A binder for the NIF system FeS cluster assembly NifU N-terminal domain-containing protein faces a mixed surface. Aromatic and aliphatic side chains sit among charged and polar ones, so the problem is to cover the greasy patches without stripping water from polar groups and leaving them unpaired. The structures and changes in binding described here all come from computation, not from experiment.

The target sequence is: MNKDFDQFVDNLQKEIIKKEIKDHNEKIVDLFHNPINMGKPPDEDITVFEERRGGPKGYFLGLYLMIEDKLIIKAHFETDGCGVMVAIGSQLTLLLEGKSIESAENLKPEEIDKALMGVPQDEFHCIDLAIETLKSIIKKYTYK

The starting binder, a 64-residue minibinder, is: SFEKELEKFLDKGSNKKEVAREVIKRMLESGGKYFAEFFLRNLADGFDMSLEEMKEIYKEVLNQ

In silico complex, binder last:
Amino acid sequence: MNKDFDQFVDNLQKEIIKKEIKDHNEKIVDLFHNPINMGKPPDEDITVFEERRGGPKGYFLGLYLMIEDKLIIKAHFETDGCGVMVAIGSQLTLLLEGKSIESAENLKPEEIDKALMGVPQDEFHCIDLAIETLKSIIKKYTYK
Amino acid sequence: SFEKELEKFLDKGSNKKEVAREVIKRMLESGGKYFAEFFLRNLADGFDMSLEEMKEIYKEVLNQ
């Protein structure tokens, strides 16, 4: 039972992942299943944050930054969106960590798309939500 | 076929929901930490369940 069931589960998982890679790519699928920096951090680790609901599907995105000396030293996100939103949130936090606030302000949607090796056109609105959330957070920090 | 493979485990006193719960649990333990909606849709199709029913089972597993 355990060996037969384990093999059944393993084969099913592999088949589904293979379909996901066909519809997206390996980079996006890896981040679907292994998100990075996902979860709201403790309050003491948050310098500034923004929580936004937007786009045609009304997805939620929370972005939480720890900033020291105008450098983003840590970024976290939360979302109720699809797996692509999870991949975008993960990639955004990776792109932000180590950047100055000025550099982060200039981050373009194309940089997220390129880092994910191409996001399907019908899911690009998830990138737009991420960029709008980032713009809001930078505005909050600048006029704080 | 997936249906034939699934029937092997249903005959041991487990119902379809119980098998699905255990499948999700094992996949999370061995591979992924989060399942995208596309993944859950494929699972639901395989179990002949609605996506909403599969999402509910997934949430239950995550909360355990």

Each design makes an edit to the template, meaning the best design so far, which at first is the starting binder.

N42R, in helix 3 of the binder, is predicted to diminish binding. In the template, Asn42 rests against target Ile16 and hydrogen bonds to target Lys19. Arginine would bring a longer, positive side chain close to that lysine, which may be unfavorable, but this design cannot be placed reliably on the target, so the explanation is tentative. Asn42 stays.

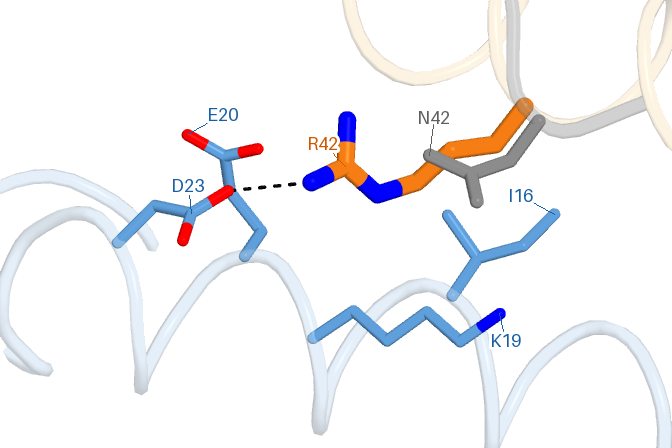
N42R, with the old side chain in gray, the new one in orange, and target Ile16, Lys19, Glu20 and Asp23 in blue. Only one of the repeated predictions is pictured each time, with dashes for its possible hydrogen bonds; the description keeps to bonds found in a majority of the models.

With E5D, in helix 1, predicted binding is essentially unchanged. The binder's Glu5 lies against target Phe8, and aspartate does too, with the same charge and one methylene less. That difference in reach seems to matter little, and the template keeps glutamate.

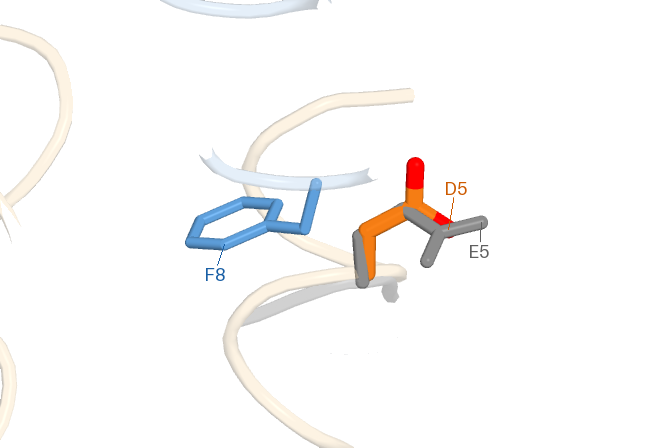
E5D beside target Phe8.

The F38M design is less likely to bind, by the model. Phe38, in the binder's helix 3, lies along target Lys19, Glu20 and Asp23. Methionine replaces the rigid ring with a flexible chain that is still nonpolar. No dependable bound arrangement emerges for it, so there are no new contacts to explain the loss, and the edit is dropped.

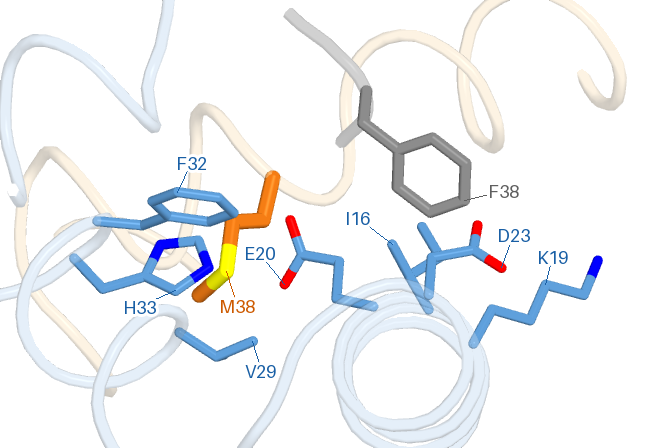
F38M laid onto the template's pose, near target Ile16, Lys19, Glu20 and Asp23.

G32Q, in the loop between helices 2 and 3, brings a predicted gain. The binder's Gly32 only grazes target Gln13 and His33, whereas glutamine hydrogen bonds to the former and leans on the latter. Binder Ser30 also picks up a hydrogen bond to Gln13, although Phe38 loses touch with target Asp23 and Phe39 with target Glu20. Pairing up the target's amide probably outweighs those losses. This design becomes the template.

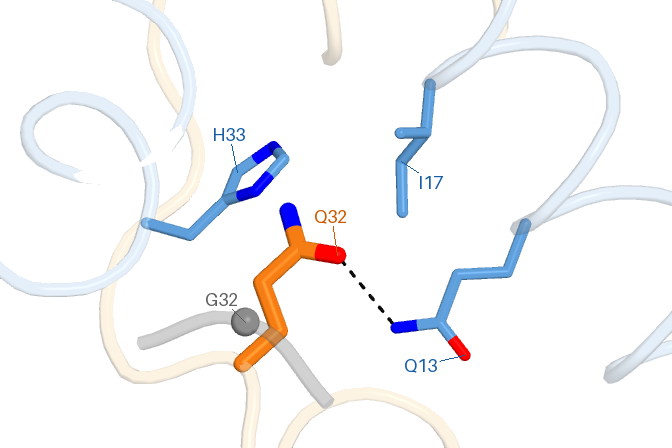
G32Q with target Gln13, Ile17 and His33.

K33A, at the next loop position, is expected to make a weaker binder. The backbone of binder Lys33 hydrogen bonds to the backbone of target His33, and alanine preserves that bond, so the contacts do not account for the result. Lysine's charge or its influence on loop shape might contribute. It is retained.

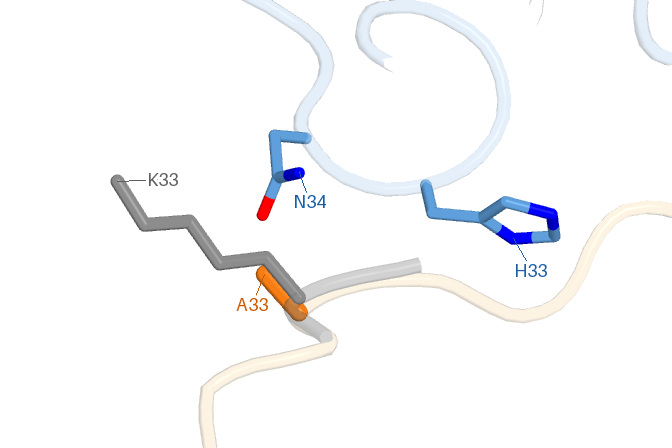
K33A next to target His33 and Asn34.

S30T, in helix 2, comes out as a predicted loss. The binder's Ser30 hydrogen bonds to target Gln13, while threonine hardly reaches that residue. Both have a hydroxyl, so the likely problem is threonine's extra methyl group, which restricts where the hydroxyl can point from a helix. The template keeps serine.

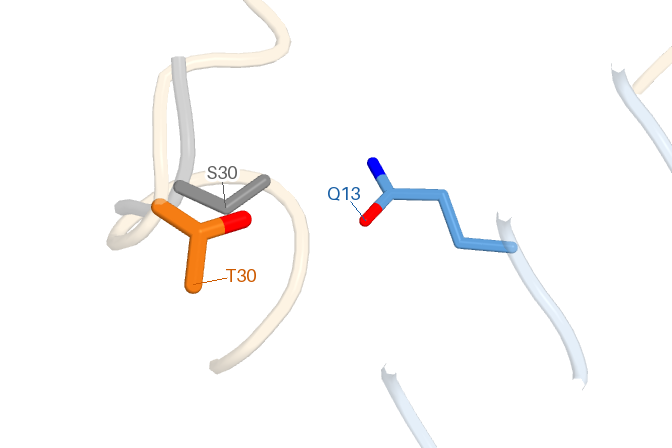
S30T and target Gln13.

F38E is predicted to boost binding. The template's Phe38 sits against target Lys19 and Glu20, whereas glutamate hydrogen bonds to the backbone of target Gly83. The neighboring binder residue, Phe39, gives up a contact with target Gln13. Since methionine fares worse at position 38, simply removing the ring is unlikely to be the benefit. More plausibly, a carboxylate can accept a backbone hydrogen bond that neither nonpolar side chain is suited to. Glu38 joins Gln32 in the template.

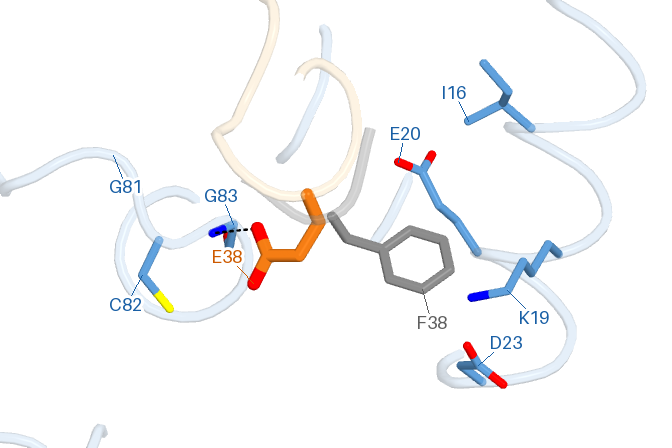
F38E among target Lys19, Glu20, Asp23 and Gly83.

The K33L design is expected to be a much weaker binder. In this template, Lys33 touches target Asn34 as well as making its backbone bond to target His33. Leucine keeps neither interaction and merely brushes His33, and the bond from binder Ser30 to target Gln13 disappears too. Alanine leaves the backbone bond intact and costs less, which suggests that the branched leucine also disturbs how the loop sits. The edit is set aside.

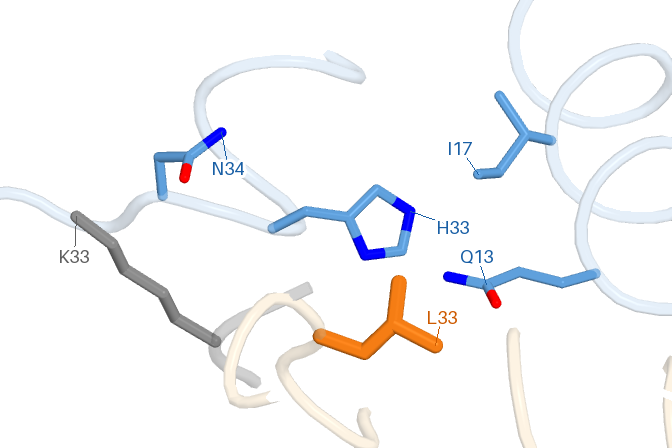
K33L with target Gln13, Ile17, His33 and Asn34.

F39S, in helix 3, leaves the design about as likely to bind, by the model. Binder Phe39 covers target Ile16 and His33. Serine instead hydrogen bonds to target Glu20, and binder Ala36 comes into contact with target Phe32. The new interactions appear to make up for the missing ring, so similar outcomes can hide quite different chemistry. Phe39 remains in the template.

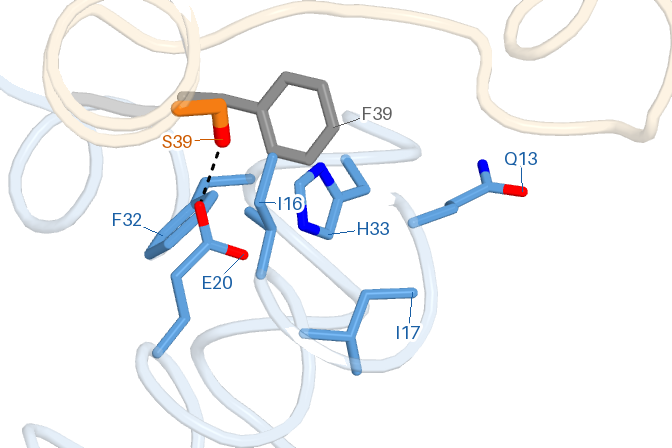
F39S near target Ile16, Glu20, Phe32 and His33.

For M27A, in helix 2, there is a large predicted loss. The binder's Met27 stretches across Val9, Leu12 and Gln13 on the target helix, and alanine reaches only Gln13. Binder Tyr34 gains a hydrogen bond from its backbone to target His33, but that seems poor compensation for uncovering a hydrophobic patch. Methionine stays.

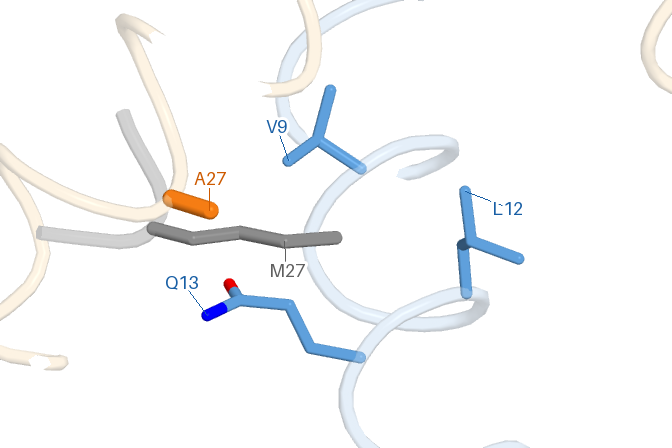
M27A opposite target Val9, Leu12 and Gln13.

The loop edit Y34N is predicted to diminish binding. Binder Tyr34 lays its ring against target Pro35, Met38 and Val86 while its backbone bonds to that of target His33. Asparagine keeps the backbone bond, touches His33 and Pro35, and adds hydrogen bonding to His33 and the backbone of target Phe32. However, it leaves Met38 and Val86 behind, and binder Ser30 loses its bond to target Gln13. The added polar contacts apparently cannot cover the cost, and the template is unchanged.

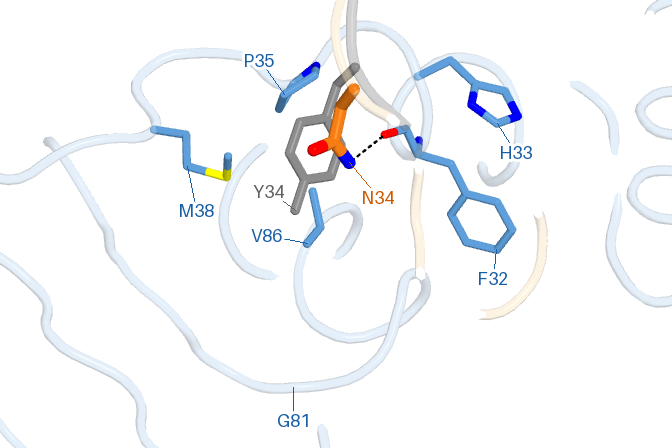
Y34N with target Phe32, His33, Pro35, Met38 and Val86.

F9Y, in helix 1, makes no appreciable difference to predicted binding. Binder Phe9 nestles against target Asp4, Phe5 and Phe8. Tyrosine holds on to the aromatic contacts and hydrogen bonds to the backbone of Asp4 and Phe5. Those bonds may only repay the cost of taking its hydroxyl out of water. The template keeps phenylalanine.

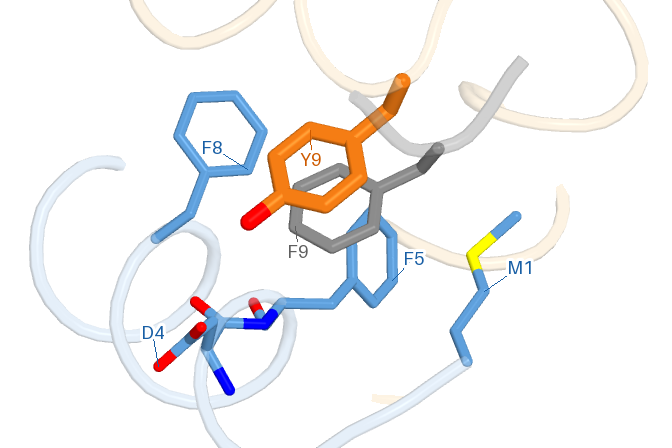
F9Y beside target Asp4, Phe5 and Phe8.

With A36T, in the loop, the design is expected to be a stronger binder. Binder Ala36 has only marginal contact with target Gly83, while threonine fits against both Gly83 and target Phe32. The somewhat larger side chain probably fills space that alanine leaves open. Thr36 is carried forward with Gln32 and Glu38.

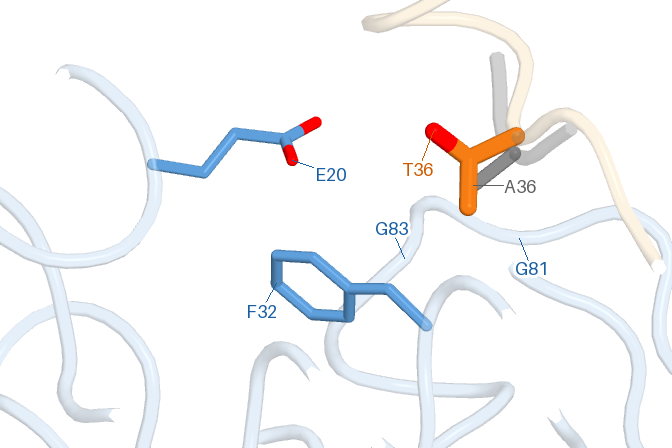
A36T near target Glu20, Phe32, Gly81 and Gly83.

Y34F yields neither a clear predicted gain nor a loss. Phenylalanine retains the binder's backbone bond to target His33 and the ring contacts with target Pro35, Met38 and Val86, giving up only tyrosine's packing against His33. The hydroxyl therefore seems dispensable, though the template continues with tyrosine.

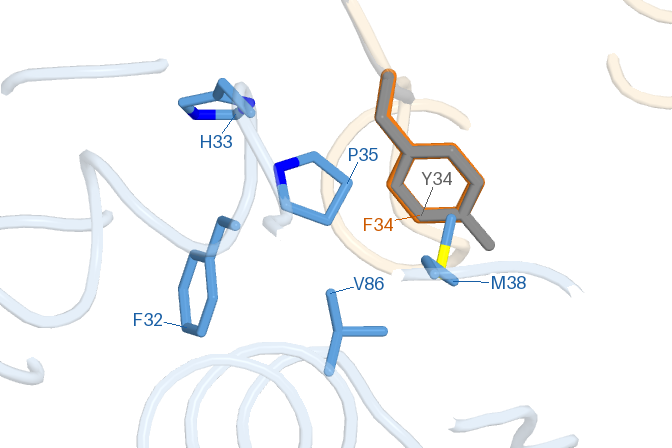
Y34F with target His33, Pro35, Met38 and Val86.

Y34N, now made on the template containing Thr36, again leaves the design less likely to bind, by the model. Like tyrosine, asparagine touches target His33 and Pro35 and keeps the backbone bond. It adds a hydrogen bond to the backbone of target Phe32 but falls short of target Met38 and Val86. No contact is lost elsewhere this time, which, together with the phenylalanine result, points to the ring's hydrophobic reach as the useful feature. Tyr34 stays.

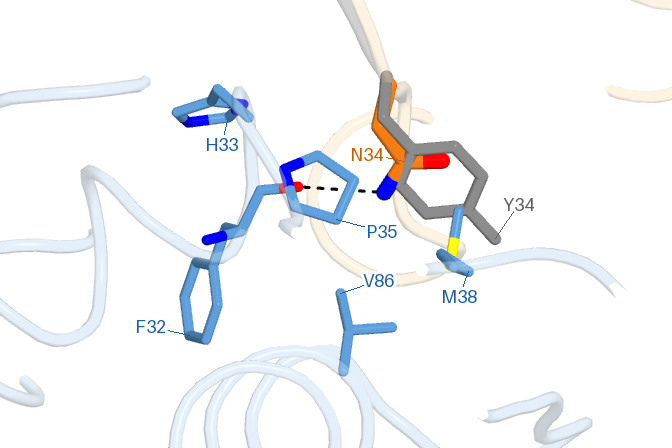
Y34N alongside target Phe32, His33, Pro35, Met38 and Val86.

F39V is predicted to diminish binding sharply. Where binder Phe39 presses on target Ile16 and His33, valine only skims target Glu20 and His33. The effects spread, with binder Met27 losing target Val9 and binder Tyr34 losing its backbone bond to His33. Small size alone cannot be the reason, because serine is tolerated in an earlier template. Valine offers neither the ring's reach nor serine's hydrogen bond, and its branching near the backbone may also shift helix 3. The edit is not kept.

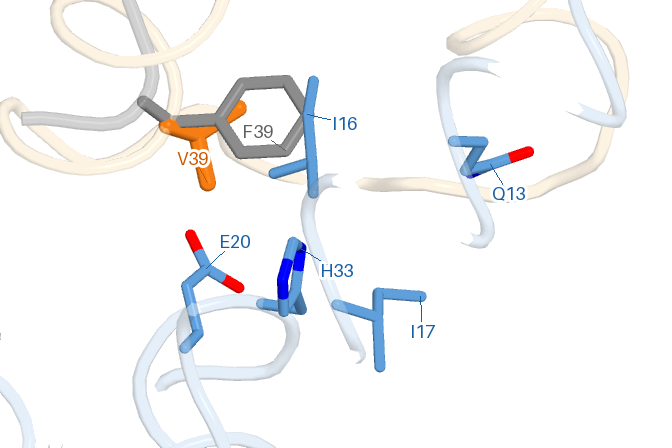
F39V near target Ile16, Glu20 and His33.

The best design in the series combines G32Q, A36T and F38E, and is expected to be a much stronger binder than the starting one, with a confidently modelled interface. Its sequence is: SFEKELEKFLDKGSNKKEVAREVIKRMLESGQKYFTEEFLRNLADGFDMSLEEMKEIYKEVLNQ

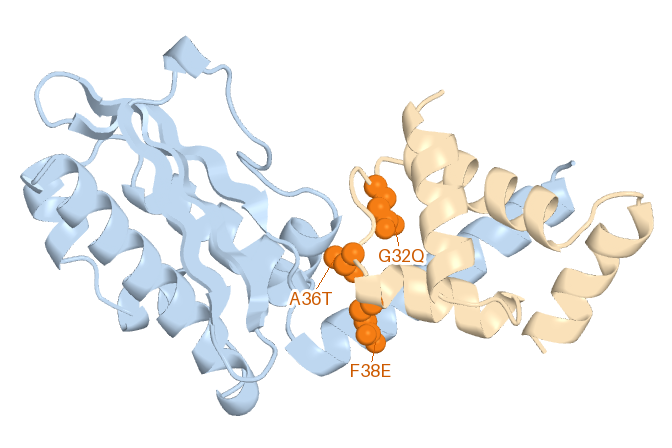
The whole final complex, with the target in pale blue, the binder in pale orange, and the side chains changed by G32Q, A36T and F38E as orange spheres.

Taken together, the predictions favor hydrophobic cover along the target helix bearing Phe5, Phe8, Val9, Leu12 and Ile16. The binder supplies it through Phe2, Leu6, Phe9, Val19, Val23, Met27 and Leu43, with Arg26 adding a salt bridge to target Asp6. Most of these are not varied here, but binder position 27 appears to need a long nonpolar side chain, while position 9 takes phenylalanine or tyrosine and nearby position 5 takes either acidic residue.

Around target Gln13 and His33, they favor well-placed polar groups: serine at binder position 30, glutamine at 32, and a loop whose backbone pairs with His33, with lysine the best of the residues tried at 33. Binder position 34 does best with an aromatic ring that reaches target Met38 and Val86, and position 36 with threonine against target Phe32 and Gly83. Glutamate is preferred at binder position 38, although its bond to Gly83 is not among the final model's contacts, so the reason is less secure. Position 39 accepts either phenylalanine for packing or serine for a bond to target Glu20.

The binder edits to avoid, by these predictions, are trimming Met27 to alanine, trading the ring at 34 for asparagine, and placing threonine at 30, alanine or leucine at 33, methionine at 38, valine at 39 or arginine at 42. On this target, a new hydrogen bond is expected to help most when the existing cover of the hydrophobic patches stays in place.